The site on the bacterial septation protein SpoVG posed a problem of mixed chemistry: a binder had to cover nonpolar side chains on a set of β-strands while accommodating both acidic and basic residues around them.

Target sequence: MQITEVKVLPVNGDERLKAFVSIKLDACFVVRDMKIIQGNNGLFVAMPAKKMKDGTYRDLIHPLDQQTREMVEGLVLDEYKKVTSENVKKFSVVEGTQSKHVATV

Starting sequence of the 78-residue helical minibinder: SPKERRLVRRLRRLARRLRALFNAGDNDNAELAIDLAFYIVDKLSKYDGRRARRFKREVEKIKRKLEAQEAAERRANQ

In silico complex, binder last:
Amino acid sequence: MQITEVKVLPVNGDERLKAFVSIKLDACFVVRDMKIIQGNNGLFVAMPAKKMKDGTYRDLIHPLDQQTREMVEGLVLDEYKKVTSENVKKFSVVEGTQSKHVATV
Amino acid sequence: SPKERRLVRRLRRLARRLRALFNAGDNDNAELAIDLAFYIVDKLSKYDGRRARRFKREVEKIKRKLEAQEAAERRANQ
């Protein structure tokens, strides 16, 4: 099983919810409703989950072993770092003197 | 309030981007933009529930169109 795509959309201004995430497996299966969450010991990737009546969450899609979980988290968090570095650049340009450069979309 | 105005501005910008992503067929980024839109709508509801419900309905319309487009694409890939 290969992670063939990782998409990350950062959330600004939230202490705990840092991003919405989706991934593709073998270019033919998509997993949506993943999130990056700020935990007490750093960022982690939350799997798609259903909220139960008792307020707890039950994962609907999740890795079956630790090696797979670590691979998925590594790829997702690496993409988050890349995207947030690029967003800082774009954010500075947009919020400054409000000049949009044509070459950057 | 300044916070309400910022949330509305974010939603309007996001709505334009979402329509562009949908029209470009960029379904994965469109789905993520929908998730963010619902998140911002939830924040807005604390300041102006009526406006938040209007934005929510618009996001739901686009979401339904996207789901139909994705389903059609799955059938075409058989």

All structures were computed, and calculation rather than experiment decided whether a mutation strengthened, weakened or maintained binding.

In the starting model, binder helix 2 supplied most of the interface. Its Leu32, Leu36 and Tyr39 covered a patch formed by target Leu9, Val11, Leu17 and Phe20. Salt bridges joined binder Asp28 to target Lys24, binder Lys43 to target Asp14, and binder Glu31 and Glu70 to target Arg32. Each variant was compared with the parent sequence, meaning the best design up to that point. Mutations came in pairs, so their individual effects could only be inferred.

The helix 2 mutations p.Asp28Glu and p.Leu36Ile were together predicted to be severely damaging. Leu36 had rested against target Leu9, Val11 and Phe20, and Asp28 against target Lys7 and Lys24, but the variant could not be placed reliably on the target. Isoleucine branches next to the backbone and may have fitted the helix or the patch less well, although no contacts were available to confirm this.

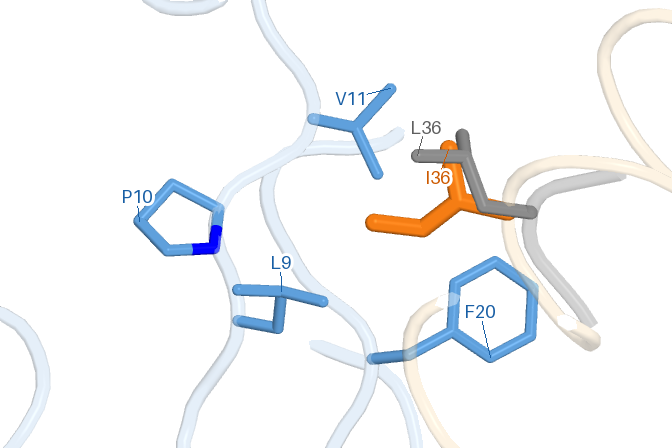
The p.Leu36Ile site is shown with target Leu9, Val11 and Phe20, with the old side chain gray, the new one orange and target residues blue. The close-ups each come from a single predicted structure, whose polar contacts are dashed; the text goes by what most predictions agree on, which may be fewer bonds.

A variant carrying p.Glu31Gln and p.Asp35Phe, also in helix 2, was expected to reduce affinity. Gln31 still lay against target Arg32 but could not form the salt bridge. Phe35 kept the contact with target Phe20, reached target Arg32 and Asp33, and removed a negative charge beside the latter. Binder Asp28 also gained a salt bridge to target Lys7. The lost ion pair, or a bulky ring among charged groups, may have outweighed these gains.

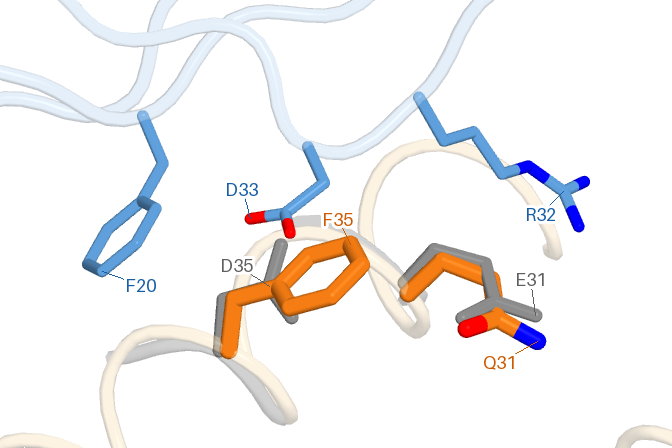
The mutations p.Glu31Gln and p.Asp35Phe are shown beside target Phe20, Arg32 and Asp33.

At the same positions, p.Glu31Pro with p.Asp35Ala was expected to reduce affinity sharply. No dependable bound arrangement emerged. Proline lacks a backbone amide hydrogen and plausibly distorted helix 2, besides removing a partner for target Arg32, while alanine offered less surface to target Phe20.

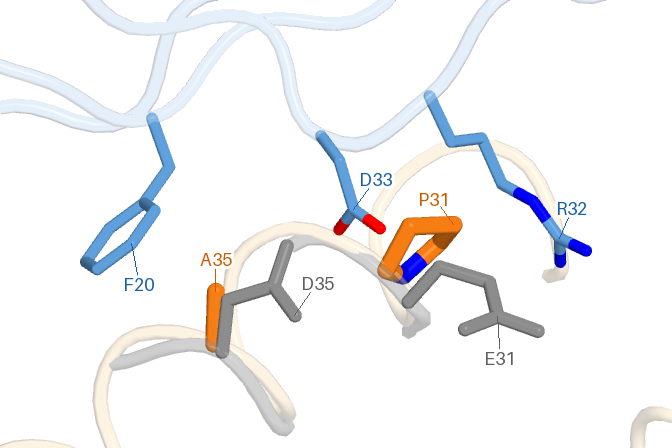
The p.Glu31Pro and p.Asp35Ala variant is overlaid on the parent pose near target Phe20, Arg32 and Asp33.

Combining p.Leu36Val with p.Glu70Arg in helix 3 was predicted to be highly damaging. Val36 touched the same target residues as leucine, whereas Arg70 lost the salt bridge to target Arg32 and found no lasting partner. Charge reversal near an arginine was a likely cause, though the shorter valine may also have packed less well.

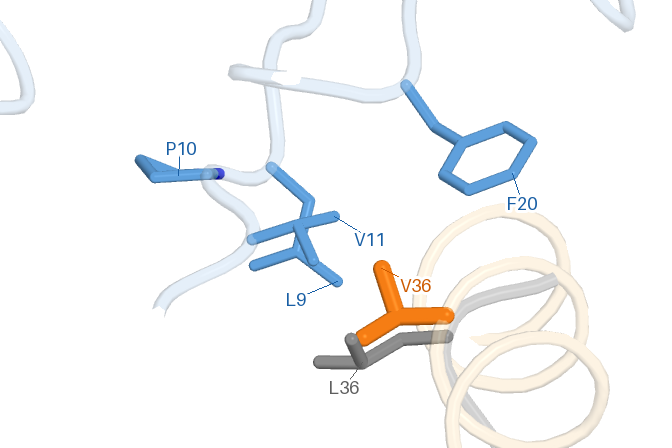
The p.Leu36Val site is shown with target Leu9, Pro10, Val11 and Phe20.

A large reduction in affinity was expected from p.Arg13Tyr in helix 1 together with p.Asp28Gln. Tyr13 reached target Val105, where arginine had made no persistent contact. Gln28 hydrogen-bonded to target Ser22 but could only lie against target Lys24, without the former charge pairing. The binder shifted, and its Glu70 separated from target Arg32. The new contacts apparently did not repay the lost salt bridges.

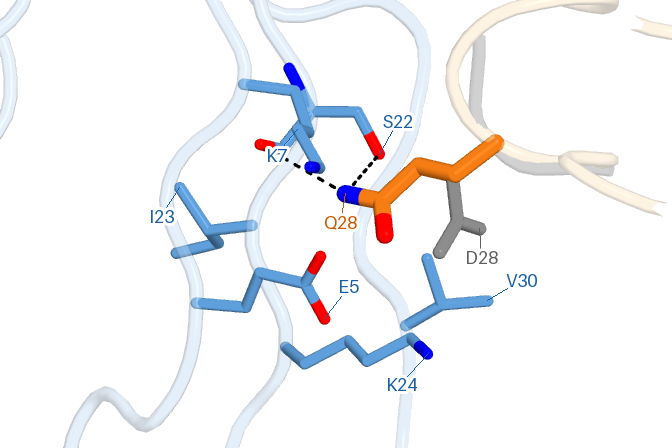
The p.Asp28Gln site is shown among target Glu5, Lys7, Ser22 and Lys24.

The helix 2 pair p.Asn29Thr and p.Glu31Phe was predicted to be advantageous. Asn29 had only grazed target Lys7, whereas Thr29 formed a hydrogen bond to it. Phe31 gave up the salt bridge to target Arg32 but stayed against that side chain, whose flat guanidinium group can interact favorably with an aromatic ring. Either mutation could have supplied the gain, and this variant became the parent sequence.

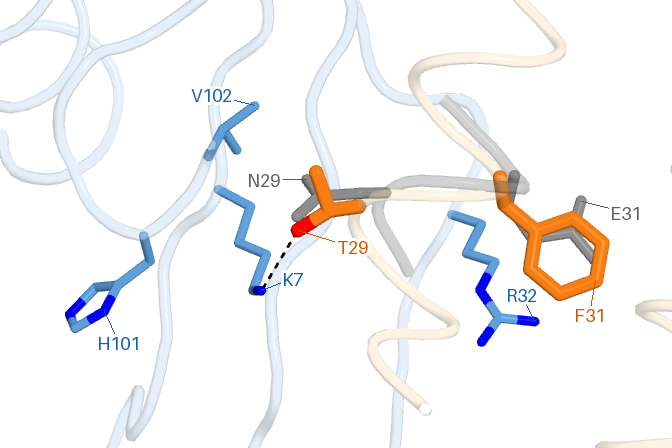
The mutations p.Asn29Thr and p.Glu31Phe are shown with target Lys7, Arg32, His101 and Val102.

The reversion p.Thr29Asn, accompanied by p.Asp35Phe, was expected to reduce affinity. The hydrogen bond to target Lys7 disappeared, while Phe35 again met target Phe20, Arg32 and Asp33. Both variants containing Phe35 had thus fared worse, suggesting that the ring did not suit this partly charged spot, although each had also lost a polar interaction.

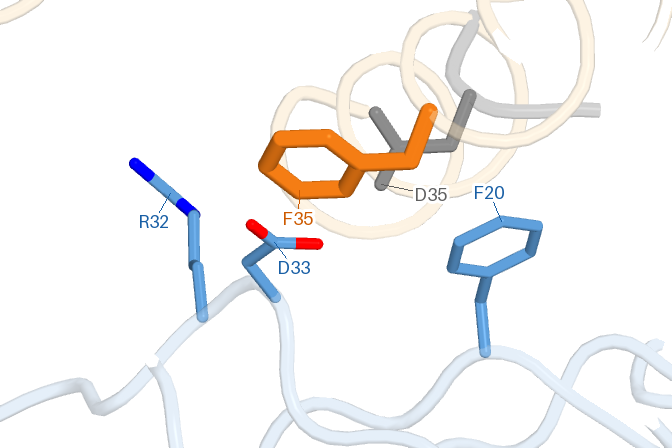
The p.Asp35Phe site is shown with target Phe20, Arg32 and Asp33.

Introducing p.Asp26Ala in the loop before helix 2, along with p.Phe31His, was predicted to be damaging. Alanine abolished a salt bridge from binder Asp26 to target Lys7, and His31 offered target Arg32 a smaller, more polar ring. The binder moved, and a regained salt bridge between its Lys43 and target Asp14 seemed insufficient compensation.

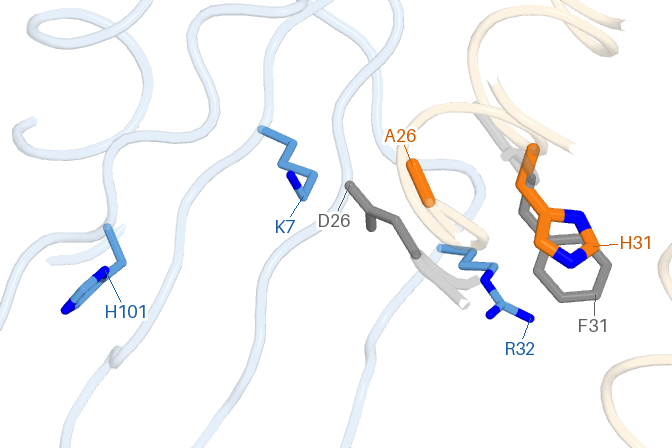
The mutations p.Asp26Ala and p.Phe31His are shown with target Lys7, Arg32 and His101.

Together, p.Leu36Ala and p.Glu70Tyr were expected to reduce affinity greatly. Ala36 still touched target Phe20 but no longer reached target Leu9, and Tyr70 merely brushed target Arg32. As the binder repositioned, its Asp28 also lost the salt bridge it made to that arginine in the parent sequence, and its Tyr39 left target Val11. Thinner nonpolar packing and lost charge pairing probably both mattered.

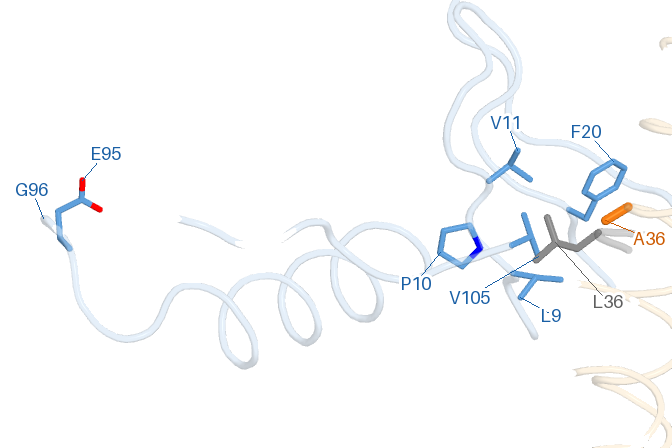
The p.Leu36Ala site is shown with target Leu9, Val11, Phe20 and Val105.

The variant with p.Leu32Lys and p.Glu70Pro was predicted to be severely damaging. Binder Leu32 had sat among target Lys7, Leu9, Phe20 and Val21, where a lysine would bring charge into largely nonpolar surroundings beside another lysine. Proline removed the acid facing target Arg32 and may have disrupted helix 3. These explanations remained tentative because no credible complex was obtained.

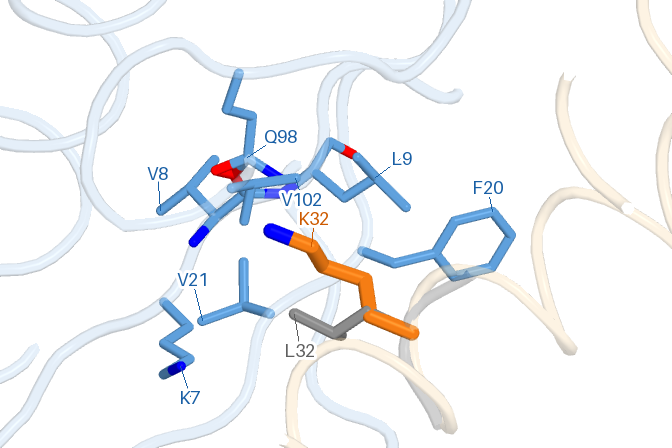
The p.Leu32Lys mutation is overlaid on the parent pose among target Lys7, Leu9, Phe20 and Val21.

Pairing p.Arg17Val in helix 1 with p.Asp35Val was expected to reduce affinity substantially. Binder Arg17 had leaned on target Val105, which Val17 scarcely reached. Val35 retained contact with target Phe20 and removed the like-charge approach to target Asp33. These modest differences did not explain so large an effect, although the low helix propensity of valine may have contributed.

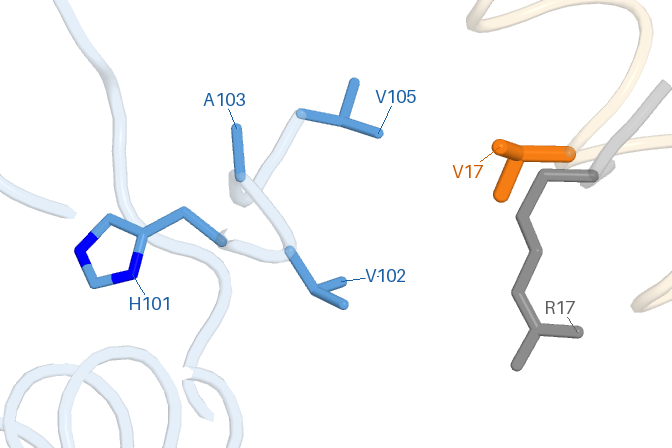
The p.Arg17Val site is shown with target His101, Val102, Ala103 and Val105.

The mutations p.Arg17Leu and p.Phe31Tyr were predicted to be tolerated, with no clear gain, so the parent sequence was retained. Tyr31 preserved the aromatic contact with target Arg32. Binder Leu17, like valine before it, had little contact with target Val105, which suggested that losing this contact had not by itself caused the preceding decline.

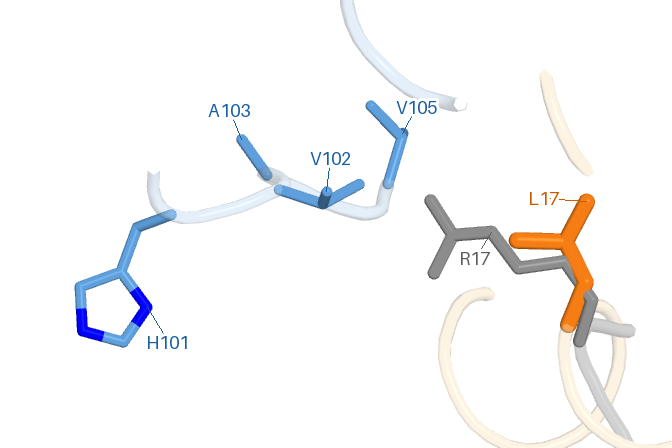
The p.Arg17Leu site is shown near target His101, Val102, Ala103 and Val105.

A variant combining p.Arg10Ile in helix 1 with p.Glu70Met was predicted to be strongly damaging. Binder Arg10 had only skimmed target Asn12, and neither new side chain engaged the target consistently. The binder shifted, and target Arg32 lost its salt bridges to binder positions 28 and 70. Removal of the acid was the likelier cause, in line with the other substitutions of Glu70 so far.

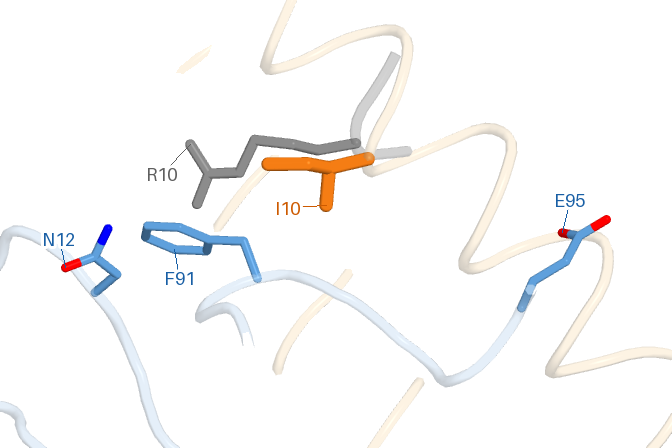
The p.Arg10Ile site is shown with target Asn12, Phe91 and Glu95.

In helix 2, p.Asp28Arg with p.Ile40Thr was expected to reduce affinity steeply. Arg28 paired with target Glu5 and hydrogen-bonded to target Ser22, but it forfeited salt bridges to target Lys24 and Arg32 and placed a positive charge near that lysine. Binder Asp26 also parted from target Lys7. The predominantly basic surroundings appeared to prefer an acid. Position 40 made no sustained target contact in either form, so any effect there was presumably indirect.

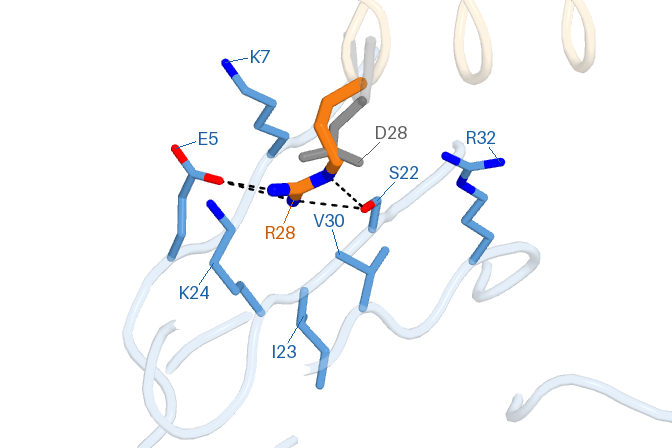
The p.Asp28Arg site is shown among target Glu5, Lys7, Ser22, Lys24 and Arg32.

The combination of p.Asp28Glu and p.Glu70Asp was expected to enhance affinity. Glu28 lay along target Lys7 and Lys24, no longer forming a salt bridge with the latter, and avoided the close approach to target Glu5. Both new acids kept their salt bridges to target Arg32, although binder Arg74 now came near that residue. Changing length while conserving charge may have positioned the carboxylates better, and both mutations were carried forward. The result also cast suspicion on Ile36 in the earlier Glu28 variant, though the backgrounds differed.

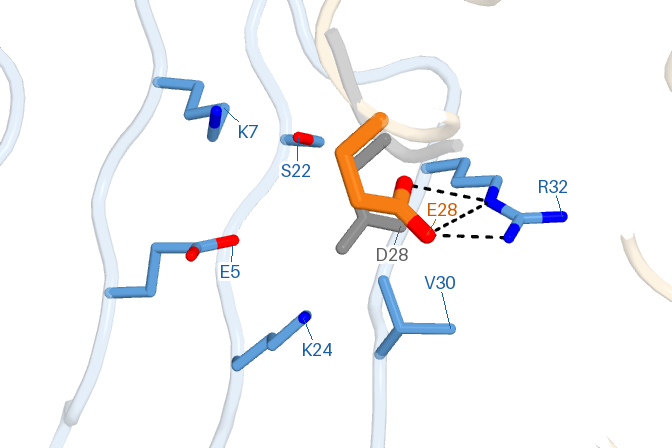
The p.Asp28Glu site is shown among target Glu5, Lys7, Lys24 and Arg32.

Adding p.Asp35Gln and p.Tyr39His in helix 2 was predicted to be tolerated, and the parent sequence stayed in place. Gln35 replaced the like-charge approach to target Asp33 with a hydrogen bond. His39 kept the hydrogen bond to target Asp14 and the contacts with target Leu17 and Phe20, but lost target Val11. A gain and a loss may have cancelled, or both mutations may have been nearly neutral.

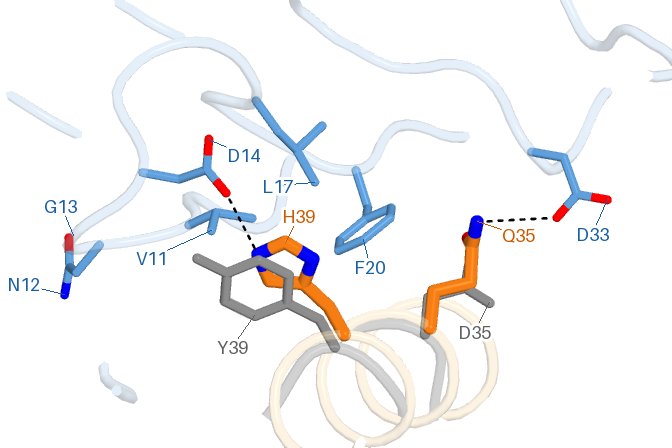
The mutations p.Asp35Gln and p.Tyr39His are shown with target Val11, Asp14, Leu17, Phe20 and Asp33.

The best design overall carried p.Asp28Glu, p.Asn29Thr, p.Glu31Phe and p.Glu70Asp. Its interface was modelled with confidence, and together these mutations were expected to enhance affinity greatly over the starting design.

Final sequence: SPKERRLVRRLRRLARRLRALFNAGDNETAFLAIDLAFYIVDKLSKYDGRRARRFKREVEKIKRKLEAQDAAERRANQ

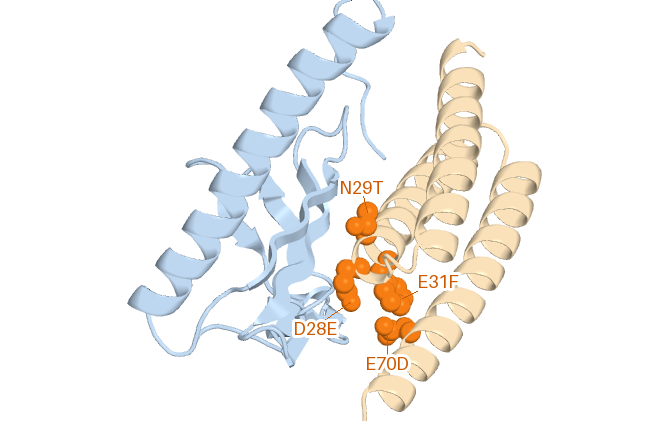
The whole final complex is shown with the target pale blue, the binder pale orange and the side chains that differ from the start as orange spheres.

Overall, the predictions favored a helix presenting leucines at binder positions 32 and 36 to the patch around target Leu9 and Phe20, with tyrosine or possibly histidine at position 39 to cover target Leu17 and hydrogen-bond to target Asp14. Around target Lys7 and Arg32, they favored acids at binder positions 26, 28 and 70, most successfully Glu28 with Asp70, together with threonine at 29 and phenylalanine or tyrosine at 31. Binder position 35 accepted the polar aspartate or glutamine. With the caveat that no mutation was tested alone, the predictions argued against neutralizing or reversing the acids at 26, 28 and 70, placing smaller or β-branched residues at 36, introducing lysine at 32 or nonpolar residues at 35, and putting proline into the interface helices.